Tuning a minibinder against a Variovorax LytTR protein

The starting design was a 71-residue minibinder, set against an HTH LytTR-type domain-containing protein from an unclassified Variovorax. All structures and binding effects described here were computed, not measured.

Target sequence: MQSRSPLYLLERSDVGVVQLDRDLRVIAMNSFARRVLPVEDKEPFEKMVLSFHPERSQPKVKFLLDQAECPVSNPPPMTMIINIPERVLLIKVAKLSDLRGDTASYTLIFYDITELVAGEEPAVQKPQAKRQLQKIPTVSQNRIVLVDIEAVTYIRAEGHYTWVSTAQGSSFCNLNISDLAERLDGVSFLRIHRSYLANLDYAEQILRDDGKVSLKLRGEATPLPVARTSVPRLLEQLGIAEIEALRG

Starting binder: HPLVGLNMEDMKEILEELAEILREELKENKGEFSEEDFLFVFEVFFTVLNWLADDYDKEELKEFFREKVNQ

The binder met the target mainly through two helices. The first lay against target Leu9 and Arg12. The second ran from target Arg100 across a largely hydrophobic surface, including Leu7, Leu10, Val15 and Ile109, to the strand carrying Ile144. Each mutant was compared with the parent, meaning the best design up to that point.

1. Given the swap of binder Leu18 to Tyr, the model expected improved binding. Leucine, in the first helix, had made no lasting contact with the target. The longer tyrosine hydrogen-bonded to target Asp14 and rested against Val15, so its reach and hydroxyl probably put an idle position to work. This mutant became the parent.

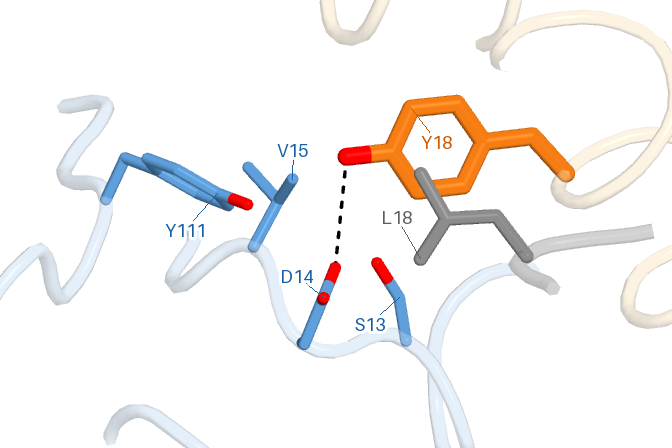
Leu18 to Tyr, with the old side chain in gray, the new one in orange, and target Ser13, Asp14, Val15 and Tyr111 in blue. Dashes in these pictures mark polar contacts in a single prediction; the text counts only contacts that most of the models share.

2. Predicted affinity after changing binder Trp51 to Ile was reduced. From the second helix, tryptophan had touched target Pro77, Leu90, Lys92, Ile109 and Tyr111. Isoleucine kept the backbone hydrogen bond to target Ile144 and added packing there, but lost Ile109 and Tyr111. A short side chain that branches near the backbone may suit this broad patch poorly. Trp51 stayed.

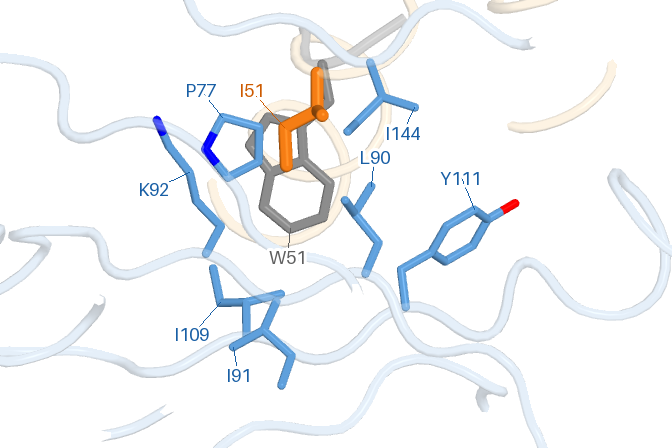
Trp51 to Ile, among target Pro77, Leu90, Lys92, Ile109, Tyr111 and Ile144.

3. Compared with the parent, the binder carrying Trp51 to Met showed about the same computed affinity. Methionine held on to target Pro77, Leu90, Lys92 and the Ile144 backbone bond. It also lost Ile109 and Tyr111, so those losses alone could not explain the isoleucine result. Its flexible, unbranched chain perhaps fitted more easily. The parent was retained.

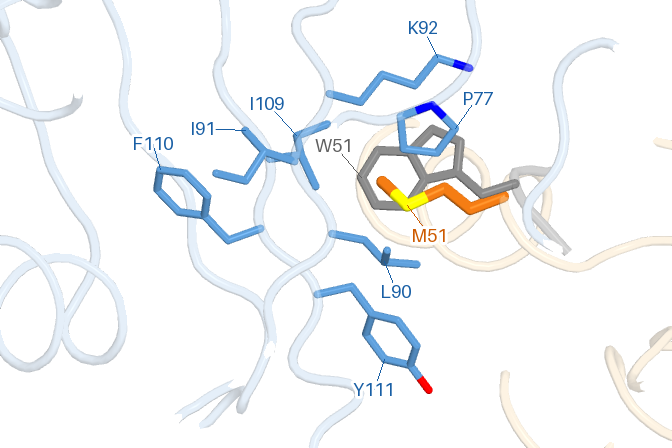
Trp51 to Met, beside target Pro77, Leu90, Lys92 and Ile109.

4. With binder Val44 changed to Met, the model expected diminished binding. Both side chains reached from the second helix to target Leu10 and Ile109. Elsewhere, the binder's N-terminus gained contacts, while its Leu26 left target Leu9 and its Glu28 lost a salt bridge to target Arg12. The longer side chain may have nudged the binder out of position, and the swap was dropped.

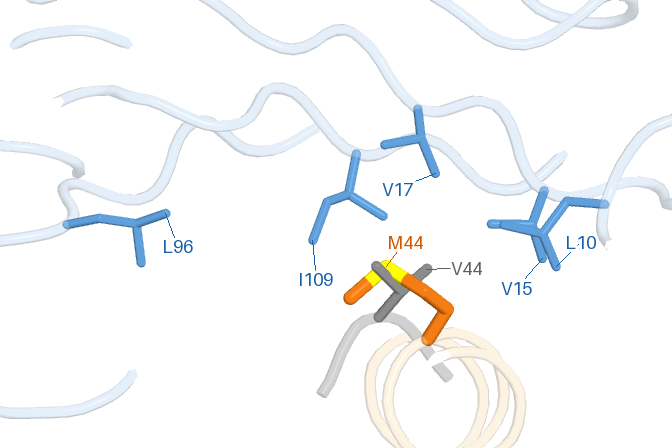
Val44 to Met, facing target Leu10, Val15, Val17 and Ile109.

5. Modelled affinity after swapping binder Glu25 to Val fell sharply. This first-helix glutamate had lain against target Leu9 and Arg12, pairing with the arginine's charge and hydrogen-bonding to its backbone. Valine's side chain can form neither polar interaction, a likely reason for the drop. The mutant could not be placed reliably on the target, so its own contacts were unknown. Glu25 stayed.

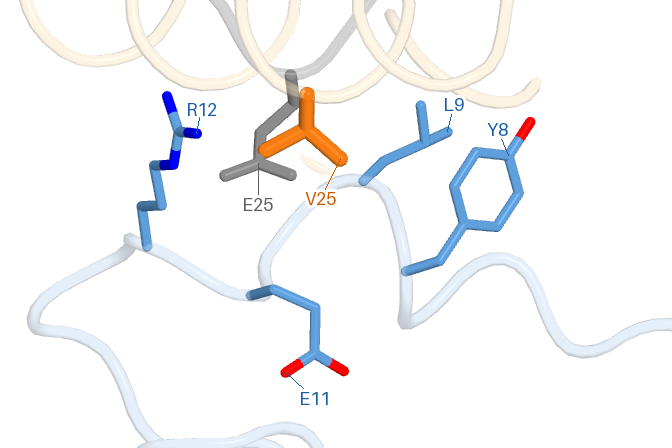
Glu25 to Val, overlaid on the parent's pose near target Leu9 and Arg12.

6. Relative to the parent, the binder with Ile21 to Gln showed essentially no change in predicted affinity. Glutamine leaned on target Arg12 from the first helix, as isoleucine had, suggesting that this contact did not require a hydrophobic residue. The swap was not kept.

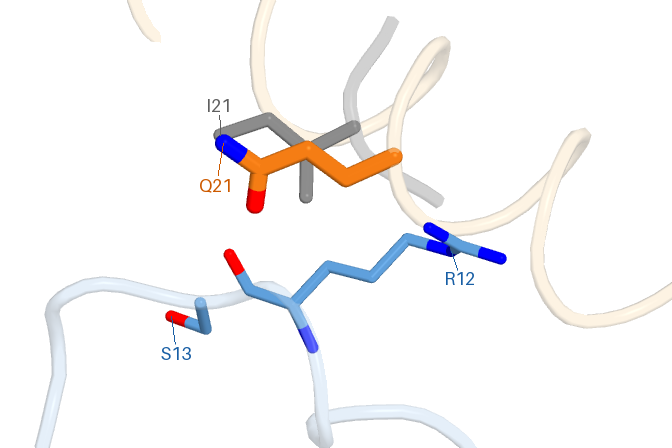
Ile21 to Gln, next to target Arg12 and Ser13.

7. Given binder Leu52 to Phe, the model expected stronger binding. At the end of the second helix, leucine had touched only target Ile144. Phenylalanine kept that contact and also reached Leu90, its ring plausibly bridging the two hydrophobic strand residues. Binder Phe40 picked up target Thr107 as well. Phe52 joined Tyr18 in the new parent.

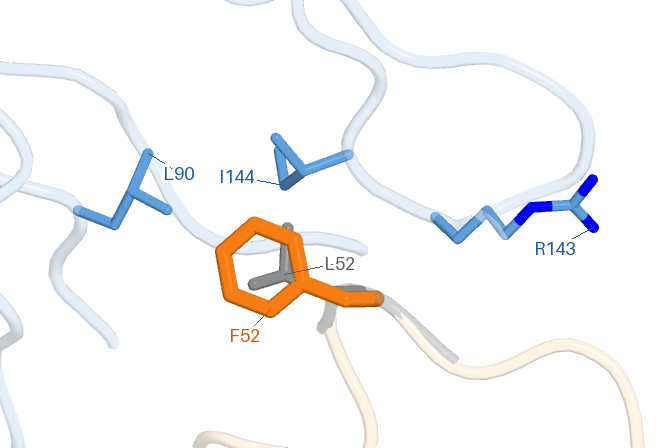
Leu52 to Phe, with target Leu90, Arg143 and Ile144.

8. Computed affinity after changing binder Phe40 to Asp was reduced. The ring, on the second helix, had nestled among target Pro6, Leu7, Leu96 and Thr107, whereas aspartate found no stable partner. A small, charged group is costly to strip of water and was probably a poor match for this mostly nonpolar patch. Phe40 remained.

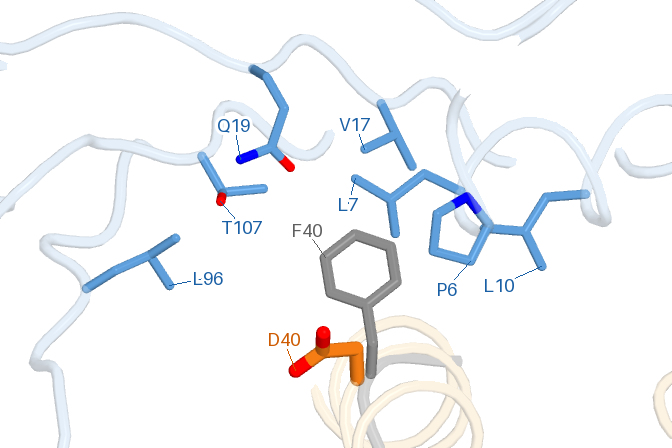
Phe40 to Asp, near target Pro6, Leu7, Leu96 and Thr107.

9. Against the parent, the binder carrying Leu3 to Tyr showed similar modelled affinity. Leucine, in the N-terminal loop, had rested on target Tyr111, while tyrosine only grazed target Arg143. The lost contact apparently mattered little, and the parent stood.

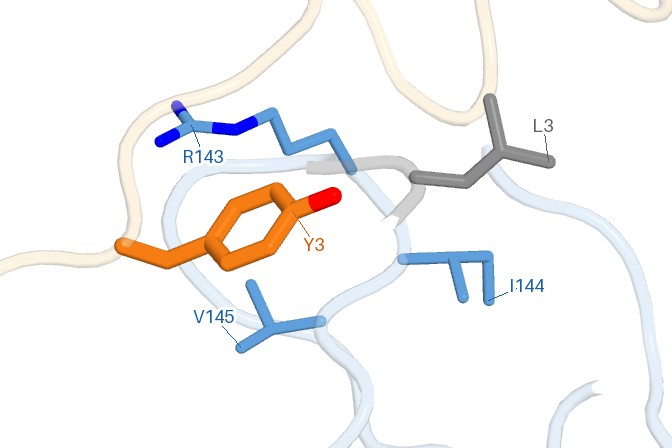
Leu3 to Tyr, with the old binder overlaid on the new pose beside target Arg143, Ile144 and Val145.

10. For binder Val48 to Tyr, the model expected weaker binding. Tyrosine preserved this second-helix position's contacts with target Val15 and Tyr111, and even added a hydrogen bond to Tyr111. The contacts did not explain the loss, though the large ring may have crowded the site. Val48 was retained.

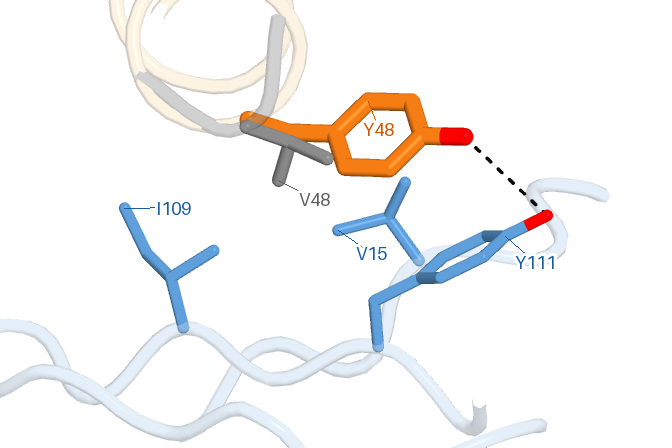
Val48 to Tyr, facing target Val15, Ile109 and Tyr111.

11. Predicted affinity after swapping binder Ile21 to Asn was about unchanged. The polar asparagine only brushed target Arg12, but binder Glu24 now lay against that arginine, as it had in the glutamine mutant. This neighbour may have taken up the slack. Ile21 stayed.

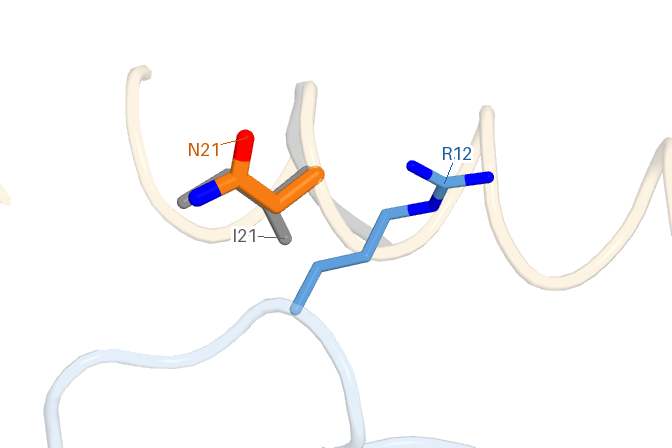
Ile21 to Asn, alongside target Arg12.

12. Compared with the parent, the binder with Asn29 to Met showed no clear change in computed affinity. Both residues sat against target Tyr8 from the loop between the helices. The greasier side chain found no additional partner and was not carried forward.

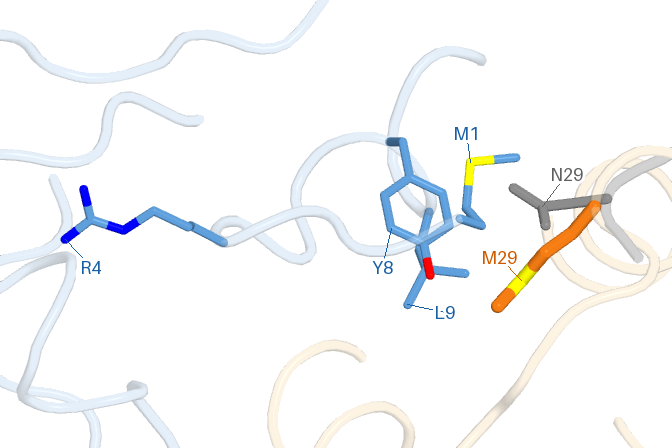
Asn29 to Met, near target Met1, Arg4, Tyr8 and Leu9.

13. Given binder Asn29 to Ser, the model expected binding to be largely unaltered. The smaller serine kept only a glancing contact with target Tyr8. Together with the methionine result, this suggested that the loop position contributed little. The parent kept Asn29.

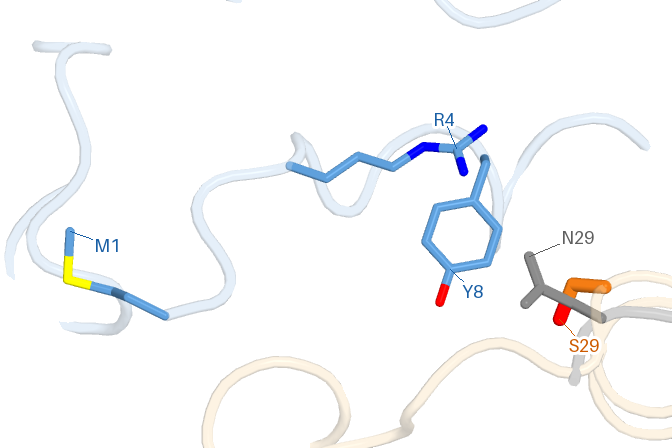
Asn29 to Ser, with target Met1, Arg4 and Tyr8.

14. Modelled affinity after changing binder Asp37 to Tyr stayed roughly level. Early in the second helix, aspartate had touched target Leu9 and formed a salt bridge with Arg100. Tyrosine gave up the bridge, packed against target Pro6, Tyr8, Leu9 and Leu99, and hydrogen-bonded to the backbone of Pro6, Tyr8 and Leu9. Meanwhile, binder Phe40 lost target Pro6, and binder Val44 lost target Leu10. Gains and losses may have cancelled, and the swap was set aside.

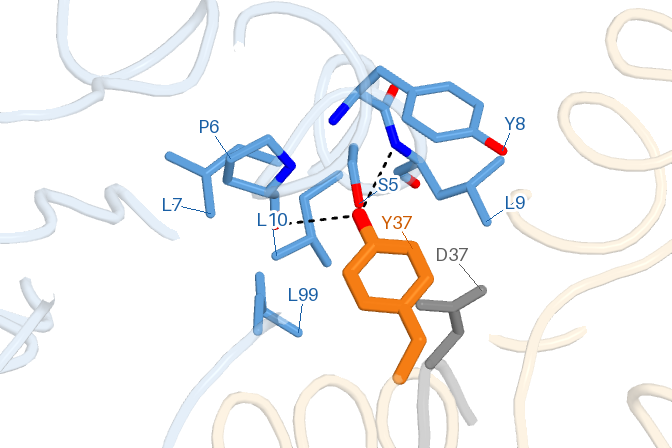
Asp37 to Tyr, beside target Pro6, Tyr8, Leu9 and Leu99.

15. Relative to the parent, the binder carrying Phe45 to Tyr showed a gain in predicted affinity. The second-helix ring still lay on target Leu10 and Val15, and now also touched and hydrogen-bonded to Ser13. Binder Phe40 gained contact with target Leu10 too. The hydroxyl seemed to suit the polar rim of this hydrophobic patch, and the mutant became the parent.

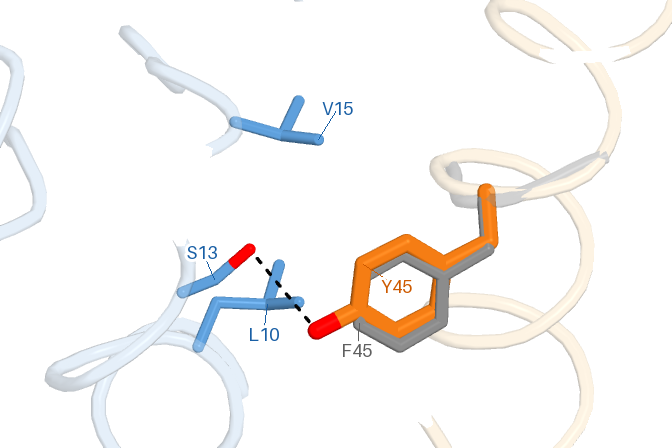
Phe45 to Tyr, against target Leu10, Ser13 and Val15.

16. With binder Leu3 swapped to Trp, the model expected much the same binding. In this parent, leucine touched target Tyr111 and Leu116, while tryptophan reached only Tyr111. As with tyrosine, extra bulk in this loop offered no apparent benefit, so Leu3 stayed.

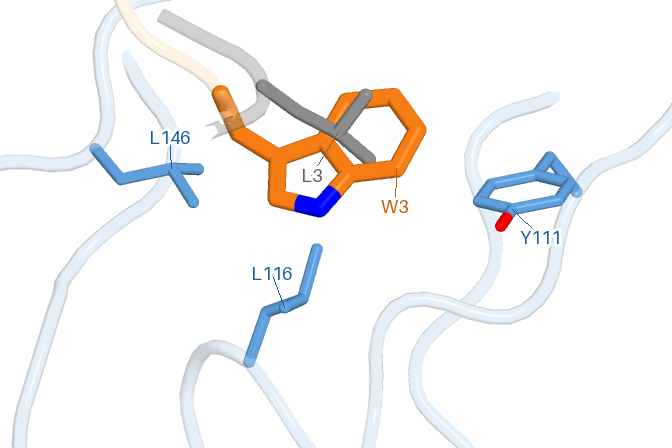
Leu3 to Trp, near target Tyr111, Leu116 and Leu146.

17. Computed affinity after changing binder Trp51 to Phe was essentially unchanged. The smaller ring lost target Ile109 but kept Pro77, Leu90, Lys92 and the backbone bond to Ile144. Like methionine, phenylalanine has no branch next to the backbone, which may be why both were tolerated where isoleucine was not. The parent stood.

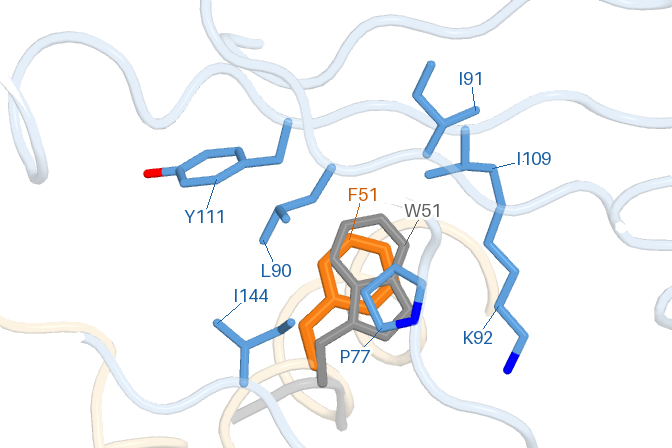
Trp51 to Phe, among target Pro77, Leu90, Lys92, Ile109 and Ile144.

The best design in the series combined Leu18 to Tyr, Leu52 to Phe and Phe45 to Tyr. It ranked far above the start in predicted binding, and its interface was modelled with confidence.

Final binder: HPLVGLNMEDMKEILEEYAEILREELKENKGEFSEEDFLFVFEVYFTVLNWFADDYDKEELKEFFREKVNQ

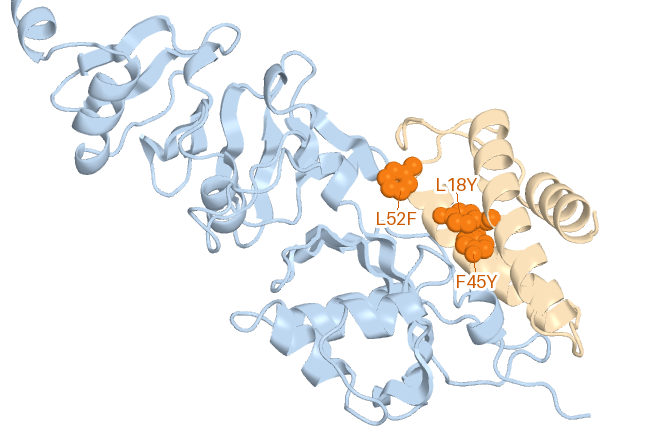
The final complex, with the target in pale blue, the binder in pale orange and the side chains that differ from the start as orange spheres.

Against this target, the predictions favor a hydrophobic face on the binder's second helix, with each side chain sized to its site. That means a ring at position 40 for the patch around target Leu7 and Leu96, compact valines at 44 and 48, and phenylalanine at 52 to span target Leu90 and Ile144. Binder position 51 accepts tryptophan, phenylalanine or methionine. Around that face, the predictions favor well-placed polar groups: binder Glu25 for target Arg12, binder Tyr18 for target Asp14, and binder Tyr45 for target Ser13.

Binder positions 3, 21, 29 and 37 tolerated the swaps tried. The predictions argue most strongly against losing the glutamate at 25, and also against aspartate at 40, larger residues at 44 or 48, and isoleucine at 51.